An arginine on the target, an LTXXQ motif family protein from Burkholderiaceae, meets two helices of a 94-residue minibinder at once, resting against the first and forming a salt bridge with the fourth.

Target sequence: MTVATHDQVDTRISGLHTRLQITAAQEDLWQKVAQVMRDNAGTMDSLRQTRASHANSMSAVDDLKSYGQIADAHADGIRKLTSAFQALYDSMSDVQKKNADLIFQTDHHHSAKKG

Starting binder: SPSSRSALALFLDFPLAMVEASDAQRRYQRSGGRDPEARRAARRLLRRFFRRYAGPRASEADLERFVDGILSAGSPEEFDAAMNRFADFVEENS

Predicted complex (target, then binder):
């Protein structure tokens, strides 16, 4: 990950801080969420760069293993984020919670998971 | 608003999105202009990818710009810049 990419992650974290209207009383909880976001980005970027460095030499099985490793890391990162965000969410006012719920909705929520 | 939701979804999934776009770029590079069908397939994949995160507010011209940005990136730095321009677009139009 380049220095410029590192700054972009922090910029997006700051943008989310503003959009969620994080208060001074919530700042410590927010910083835990932000750190998980930074850690997730770093882990995934490292795995992406490793995958890219081997792209022309991977067997089909290597490719599946590499992609599986990335999928696992992403899922683990979302679980850690969920845990940290739960604590922040519990500290939110009803108005903040309604706003957060609207912000976290996606146009893709209708996509079914196959279990 | 739908745009706000799309921007936040991209932020949460951005690390995985980087992997998918990187894979699509390499498929294009491997085709090297020697296989027009492989080139068209890479463009379709990237368009579908960018549409998923940009939501309904991105025009066809916007999508073409983002696809071209990825396909013309000649270095890791140029790739990162192209992905960050897309993320900025999604955030600003959210």
């Amino acid at each position: 990950m380049t220095v410029a990419t590192h700054d972009q992650v922090d910029t997006r974290i700051s943008g989310l801080h503003t959009r969620l209207q994080i208060t001074a009383a919530q700042e410590d909880l927010w910083q835990k969420v932000a750190q998980v976001m930074r850690d997730n980005a770093g882990t995934m970027d490292s795995l992406r760069q490793t995958r890219a460095s081997h792209a022309n030499s991977m067997s089909a099985v290597d490719d599946l293993k590499s992609y599986g490793q990335i999928a696992d890391a992403h899922a683990d990162g979302i679980r850690k984020l969920t845990s940290a965000f739960q604590a922040l969410y519990d500290s939110m006012s009803d108005v903040q919670k309604k706003n957060a719920d609207l912000i976290f909705q996606t146009d893709h929520h209708h996509s079914a998971k196959k279990g | 608003s739908p745009s706000s939701r799309s921007a936040l979804a991209l932020f949460l999934d951005f690390p995985l999105a980087m992997v998918e776009a990187s894979d699509a770029q390499r498929r294009y590079q491997r085709s090297g202009g020697r296989d027009p069908e492989a080139r068209r397939a890479a463009r379709r994949l990237l368009r579908r990818f960018f549409r998923r995160y940009a939501g309904p507010r991105a025009s066809e011209a916007d999508l073409e710009r983002f696809v071209d940005g990825i396909l013309s990136a000649g270095s890791p730095e140029e790739f990162d810049a192209a992905m960050n321009r897309f993320a900025d677009f999604v955030e600003e139009n959210s």

Every structure and binding effect described here is computed rather than measured. Each design adds mutations to the best binder so far, the incumbent, and is compared with it.

Q: Binder Leu8 rests on target Leu16, Ile103 and Phe104, and Glu77 on target Thr2. Binder Asp13 grazes target His74, and Arg30 target Ala55 and Asn56. Is the Leu8Tyr, Asp13Thr, Arg30Glu, Glu77Leu design a predicted gain, loss or neutral change in binding?

A: A predicted loss, so the starting binder stays. The complex cannot be modelled reliably, leaving no contacts to explain why.

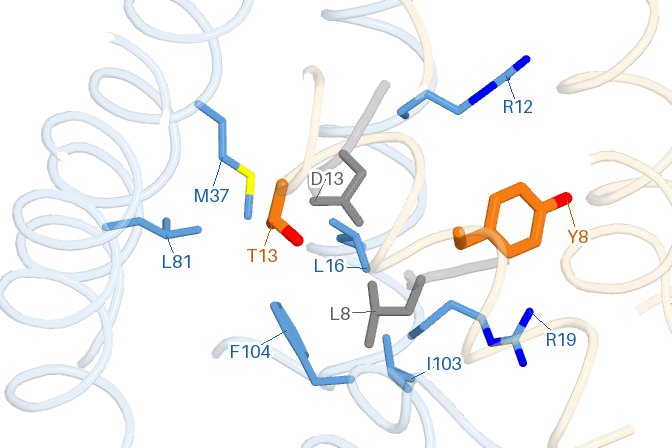
Leu8Tyr and Asp13Thr, with old side chains gray, new ones orange, and target residues including Leu16, Ile103 and Phe104 blue. Each close-up shows one of several predicted models, with close polar atoms joined by dashes; the text follows the consensus of the predictions, so the two can differ.

Q: Binder Phe11 lies against target Arg12, Leu16 and Met37, while Glu20 brushes target Tyr67. Are Phe11Met and Glu20Phe likely to reinforce the interaction?

A: Yes, it is predicted to be reinforced, and both mutations carry forward. Met11 keeps target Leu16 and Met37, and Phe20 settles against target Tyr67. Flexible methionine may fit better, or the aromatic pairing may help.

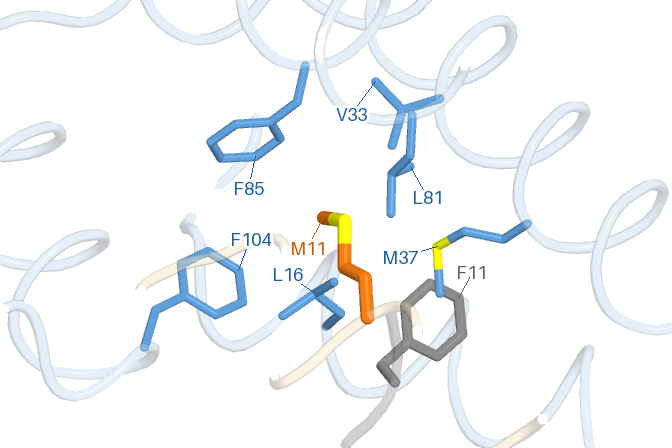
Phe11Met near target Leu16, Met37 and Phe85, with the old binder overlaid on the new pose.

Q: Binder Pro56, in a loop, and Ala61, in helix 3, make no lasting target contact. True or false: with Pro56Arg and Ala61Glu, predicted binding falls below the incumbent's.

A: False; it is predicted to be far better, and this design takes over. Neither new residue engages the target, so the contacts do not explain the gain.

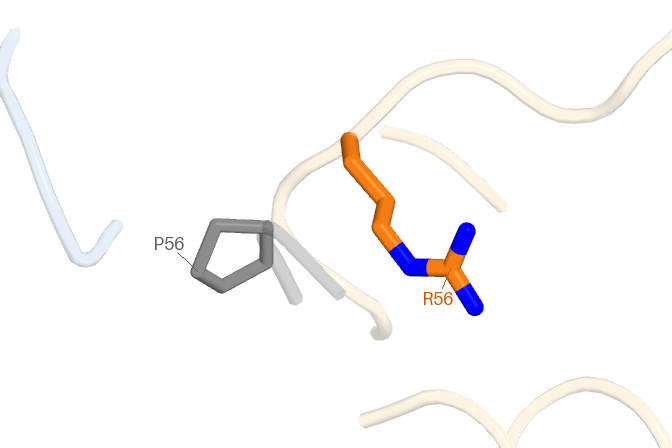
Pro56Arg, with no target residue near enough to draw.

Q: In helix 1, binder Leu10 skims target Arg12, and Arg30 now hydrogen-bonds to target Asn56. What happens to binding with Leu10Met and Arg30Ala?

A: Predicted binding stays about level, and the incumbent remains. Met10 also skims target Arg12, while Ala30 gives up the hydrogen bond, which therefore seems dispensable.

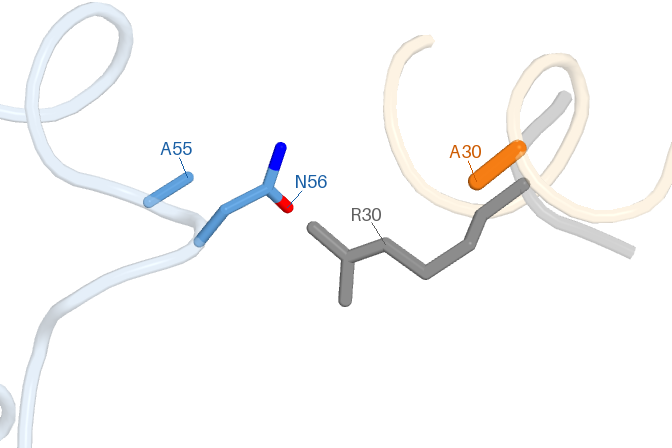
Arg30Ala beside target Ala55 and Asn56.

Q: Binder Leu10 grazes target Arg12, and binder Phe14 has no steady partner. In helix 4, Pro76 brushes target Thr2, while Asp80 bonds with target Thr2, Thr5 and Arg48 but sits near target Asp45. Are Leu10Phe, Phe14Leu, Pro76Asp and Asp80Arg predicted to strengthen or weaken binding?

A: They are predicted to strengthen it, and all are kept. Arg80 forms a salt bridge with target Asp45, and Asp76 with target Arg48, though each also lies near a like charge. Phe10 and Leu14 hardly reach target Arg12, so charge pairing is the likelier cause.

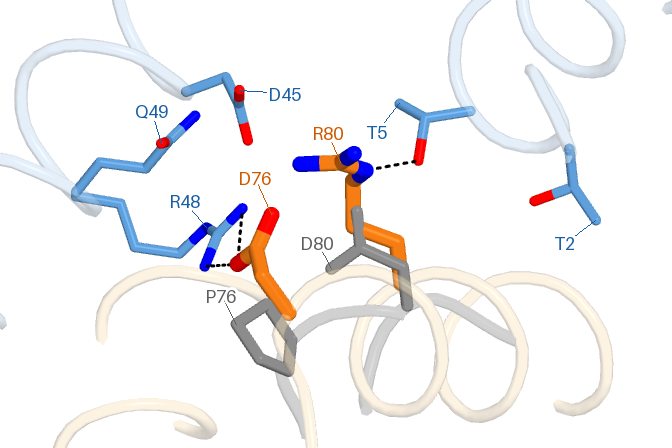
Asp80Arg and Pro76Asp with target Thr5, Asp45 and Arg48.

Q: Binder Arg80 contacts target Thr5 and Asp45. The binder's loop residues Pro2 and Ser94, and Gly69 in helix 3, lack stable target contacts. Should we expect Pro2Ser, Gly69Ala, Arg80Lys and Ser94Ala to keep, gain or lose binding?

A: A gain is expected, making this the incumbent. Lys80 retains the bridge to target Asp45 but leaves Thr5, and the others remain unengaged. The contacts offer no clear reason, though alanine may steady helix 3 better than glycine.

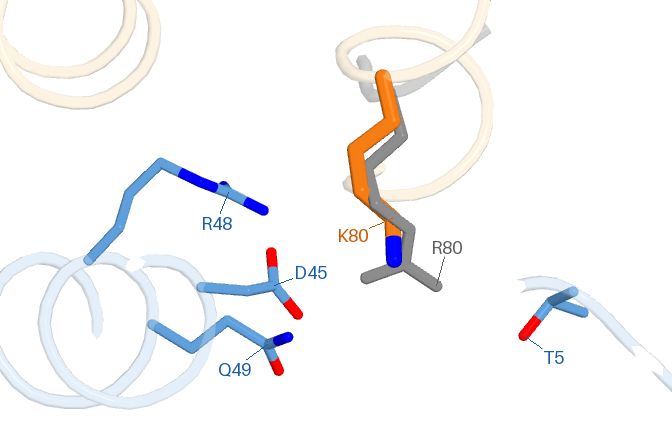
Arg80Lys with target Thr5, Asp45 and Arg48.

Q: In helix 1, binder Leu12 nestles among target Asn40, Gly77, Ile78 and Leu81, and binder Leu16 against target Met44 and His74. Would you label Leu12Trp with Leu16Val a gain, a loss or neutral?

A: A large predicted loss, so neither is kept. Trp12 reaches additional target residues, including Val36 and Met37, while Val16 loses target Met44. Tryptophan may crowd the site, or valine may be too short.

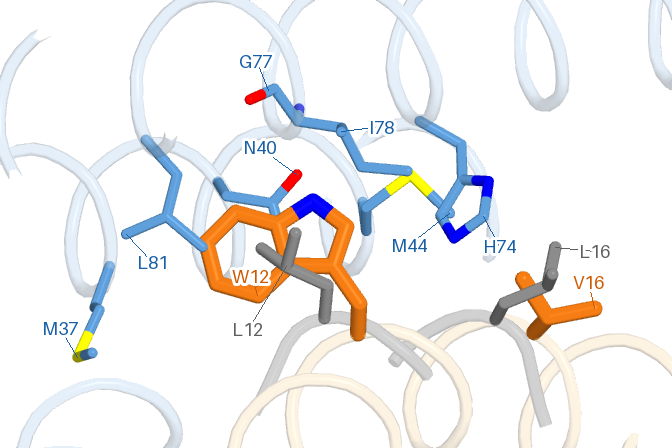
Leu12Trp and Leu16Val among target Met37, Met44, His74 and Leu81.

Q: Along the same helix, binder Pro15 sits on target Ala41 and Met44, and Arg26 on target Ala52 and Ala55. Is the interaction likely to be reinforced by Pro15Ile and Arg26Val?

A: No, it is predicted to be greatly undermined, and the incumbent holds. Ile15 adds target Asn40 and His74, Val26 loses target Ala55, and binder Leu12 and Leu16 each lose a partner. The bulkier isoleucine may disturb its neighbours.

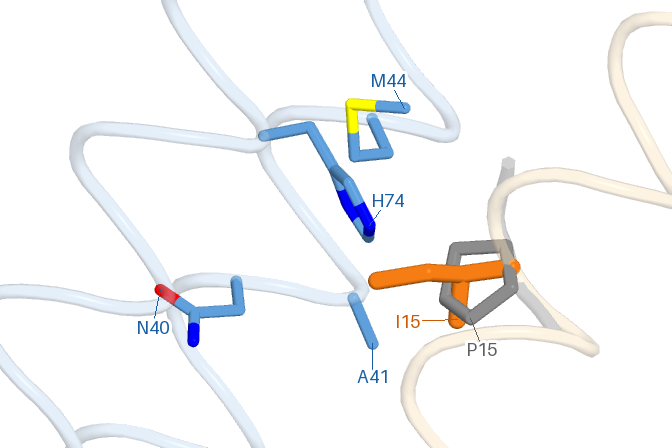
Pro15Ile with target Asn40, Ala41, Met44 and His74.

Q: Binder Leu8 now tucks among target Met37, Leu81, Phe85 and Phe104, while binder Ala9 has no steady partner. Val19 lies on target Arg48 and Ile70, and Glu91 pairs with target Arg12. True or false: Leu8Arg, Ala9Val, Val19Glu and Glu91Tyr lower predicted binding.

A: True, predicted binding is far poorer, and the design is dropped. The binder shifts, Arg8 leaves most of the hydrophobic pocket, and Tyr91 loses the salt bridge, although Glu19 hydrogen-bonds to the backbone of target Arg48. Putting charges on nonpolar surfaces probably contributes.

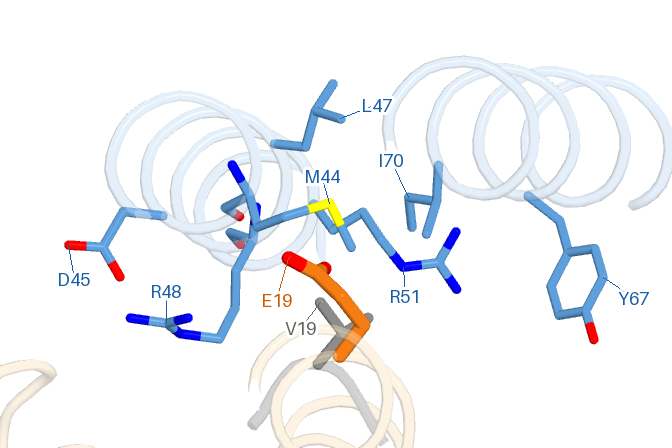
Val19Glu near target Arg48 and Ile70.

Q: Binder Leu8 occupies that pocket, Phe10 skims target Arg12, Asp23 bonds with target Arg51 and Tyr67, and Asn84 meets target Gln8 and Arg12. Suppose Leu8Phe, Phe10Leu, Asp23Glu and Asn84Asp go in: what happens to binding?

A: Predicted binding decreases sharply, leaving the incumbent in place. Phe8 touches more of the pocket and Asp84 bridges to target Arg12, while Glu23 keeps target Arg51 but loses Tyr67. The larger side chains at 8 and 23 may spoil the fit.

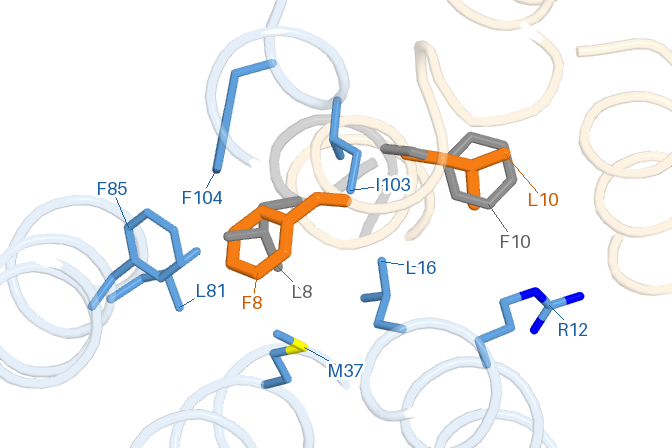
Leu8Phe and Phe10Leu with target Arg12, Met37, Phe85 and Phe104.

Q: Binder Phe20 leans on target Tyr67, and Arg26 on target Ala52 and Ala55, near the target's like-charged Arg51. Are Phe20Met and Arg26Tyr predicted to strengthen or weaken binding?

A: Neither; predicted binding is about the same, and the mutations are not adopted. Met20 lets go of target Tyr67, while Tyr26 covers target Ala55 and Asn56. Either the aromatic contact matters little, or relief of charge repulsion offsets its loss.

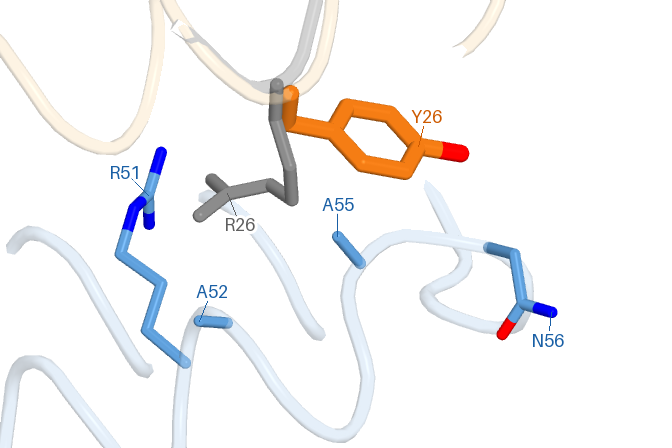
Arg26Tyr beside target Arg51, Ala55 and Asn56.

Q: Binder Phe20 again starts on target Tyr67, and Ala87, in helix 4, grazes target Arg12. Are Phe20Arg and Ala87Ser expected to keep, gain or lose binding?

A: They are expected to lose binding and are discarded. Ser87 hydrogen-bonds to target Gln8 and Arg12, but Arg20 finds no partner, and binder Leu8, Leu12 and Pro15 shed contacts. Looser packing along helix 1 may outweigh the new bonds.

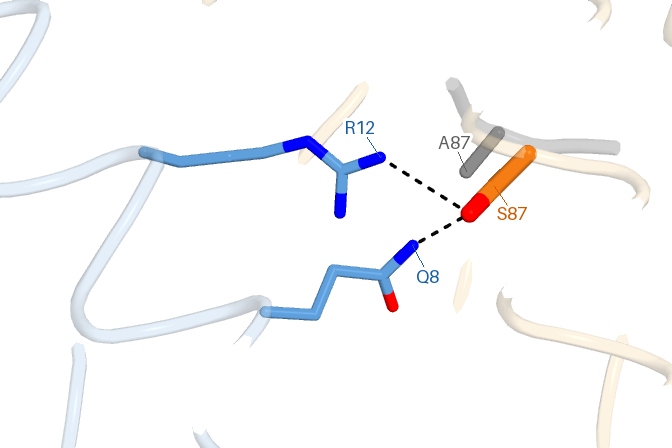
Ala87Ser with target Gln8 and Arg12.

Q: In helix 4, binder Asp88 and Glu91 both form salt bridges with target Arg12. Does Asp88Glu with Glu91Ala count as a gain, a loss or neutral?

A: A large computed loss, so the incumbent stands. Glu88 only brushes target Gln8 and Arg12, and Ala91 disengages. Losing both bridges is the likely reason, even though position 88 keeps its charge.

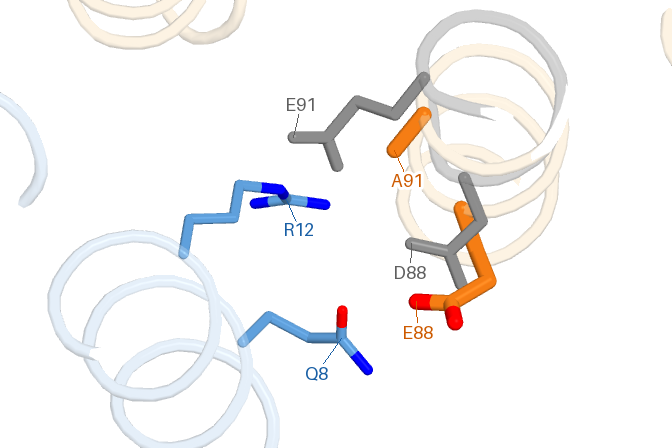
Asp88Glu and Glu91Ala with target Gln8 and Arg12.

Q: Binder Ser2 has no lasting target contact, while Ser22, in helix 1, rests on target Arg48. Are Ser2Arg and Ser22Asp likely to reinforce the interaction?

A: No, it is predicted to stay much as it is, and neither carries forward. Asp22 bridges to target Arg48, and Arg2 grazes target Leu102 and Asp107. Another acid may add little when that target arginine already pairs with binder Asp76.

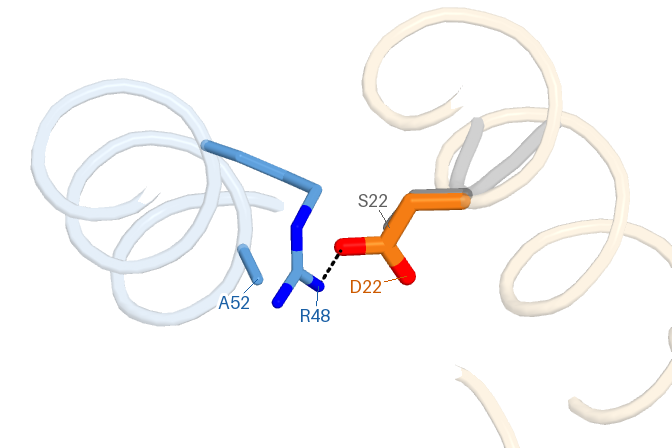
Ser22Asp beside target Arg48 and Ala52.

Q: Binder Asp13 and Met18 lightly touch target His74 and Arg48, respectively. Phe20 meets target Tyr67, and Asp23 bonds with target Arg51 and Tyr67. True or false: with Asp13Ser, Met18Ala, Phe20Leu and Asp23Leu, modelled binding falls short of the incumbent's.

A: True, modelled binding is far weaker, and the design is set aside. Ser13 and Leu20 lose contact, while Leu23 touches the same partners without the salt bridge or hydrogen bond. The missing bridge to target Arg51 is a plausible cause.

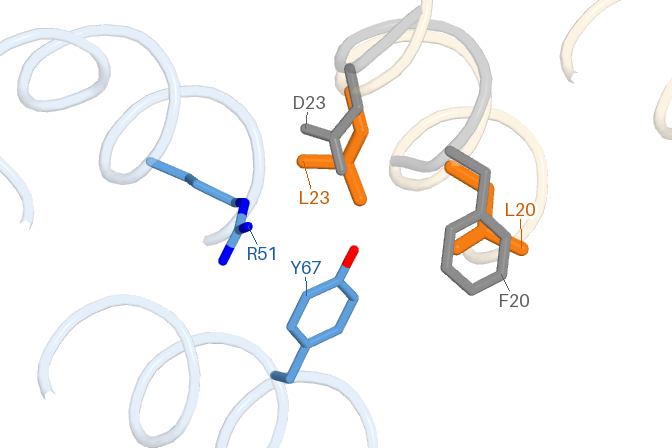
Asp23Leu and Phe20Leu with target Arg51 and Tyr67.

Q: Binder Met11 now lies on target Arg12 and Met37, while binder Asp23, Asp76 and Lys80 pair with target Arg51, Arg48 and Asp45, respectively. What happens to binding with Met11Ala, Asp23Asn, Asp76Asn and Lys80Thr?

A: Predicted binding drops steeply, and the incumbent stays. The asparagines hydrogen-bond to their arginines, but Thr80 leaves target Asp45, and Ala11 scarcely reaches target Met37. Lost charge pairs and lost packing could both be responsible.

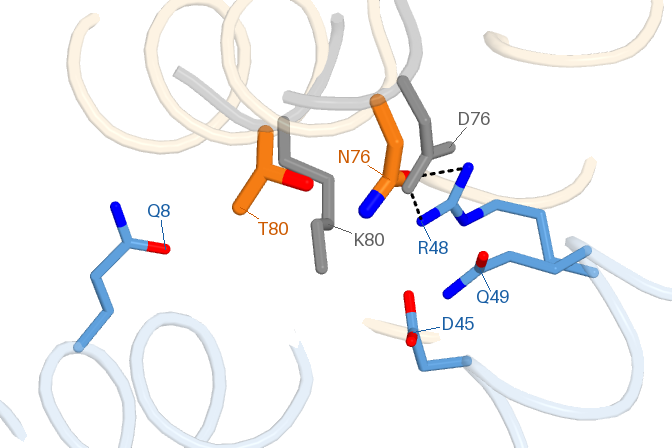
Lys80Thr and Asp76Asn with target Asp45, Arg48 and Gln49.

Q: Binder Met11 contacts target Arg12 and Met37, and Asp76 contacts target Arg48 and Gln49. Are Met11Leu and Asp76Pro predicted to strengthen or weaken binding?

A: They are predicted to weaken it and are not kept. Leu11 preserves methionine's partners, whereas Pro76 holds none, which points to the lost salt bridge with target Arg48 as the likelier cause.

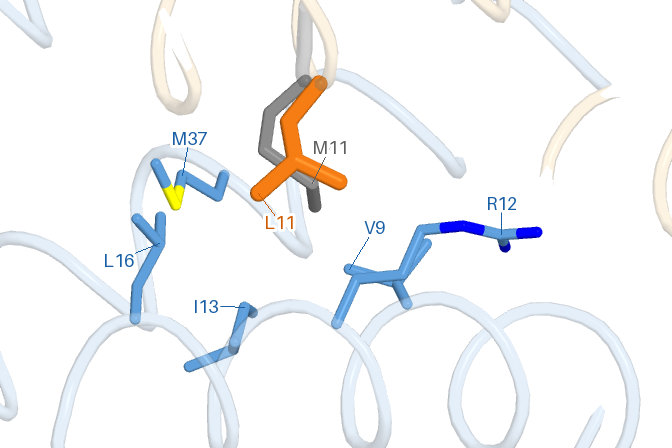
Met11Leu among target Arg12, Leu16 and Met37.

The best design overall carries Pro2Ser, Leu10Phe, Phe11Met, Phe14Leu, Glu20Phe, Pro56Arg, Ala61Glu, Gly69Ala, Pro76Asp, Asp80Lys and Ser94Ala. It is predicted to bind far better than the start, with a confidently modelled interface.

Final binder: SSSSRSALAFMLDLPLAMVFASDAQRRYQRSGGRDPEARRAARRLLRRFFRRYAGRRASEEDLERFVDAILSAGSDEEFKAAMNRFADFVEENA

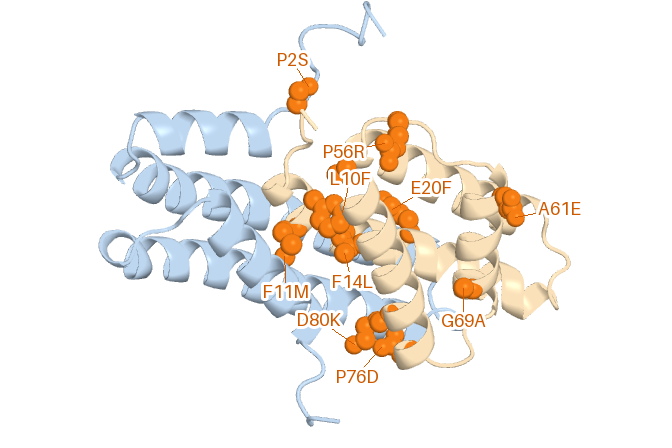
The final complex, with the target pale blue, the binder pale orange and side chains that differ from the start as orange spheres.

For this target, the predictions favor moderately sized nonpolar side chains along binder helix 1: Leu8, Met11, Leu12, Pro15, Leu16 and Val19. These follow the target surface from Phe104 past Met37 and Met44 to Ile70. Binder Phe20 suits target Tyr67 but may be replaceable.

Around that strip they favor matched charges: binder Asp23 for target Arg51, binder Asp76 and Lys80 for target Arg48 and Asp45, and binder Asp88 and Glu91 for target Arg12. They disfavor designs that enlarge positions 8, 12 or 15, put charge at 8 and 19, or remove those salt bridges, even when new contacts appear. Because the mutations come in groups, each preference at a single position remains an inference.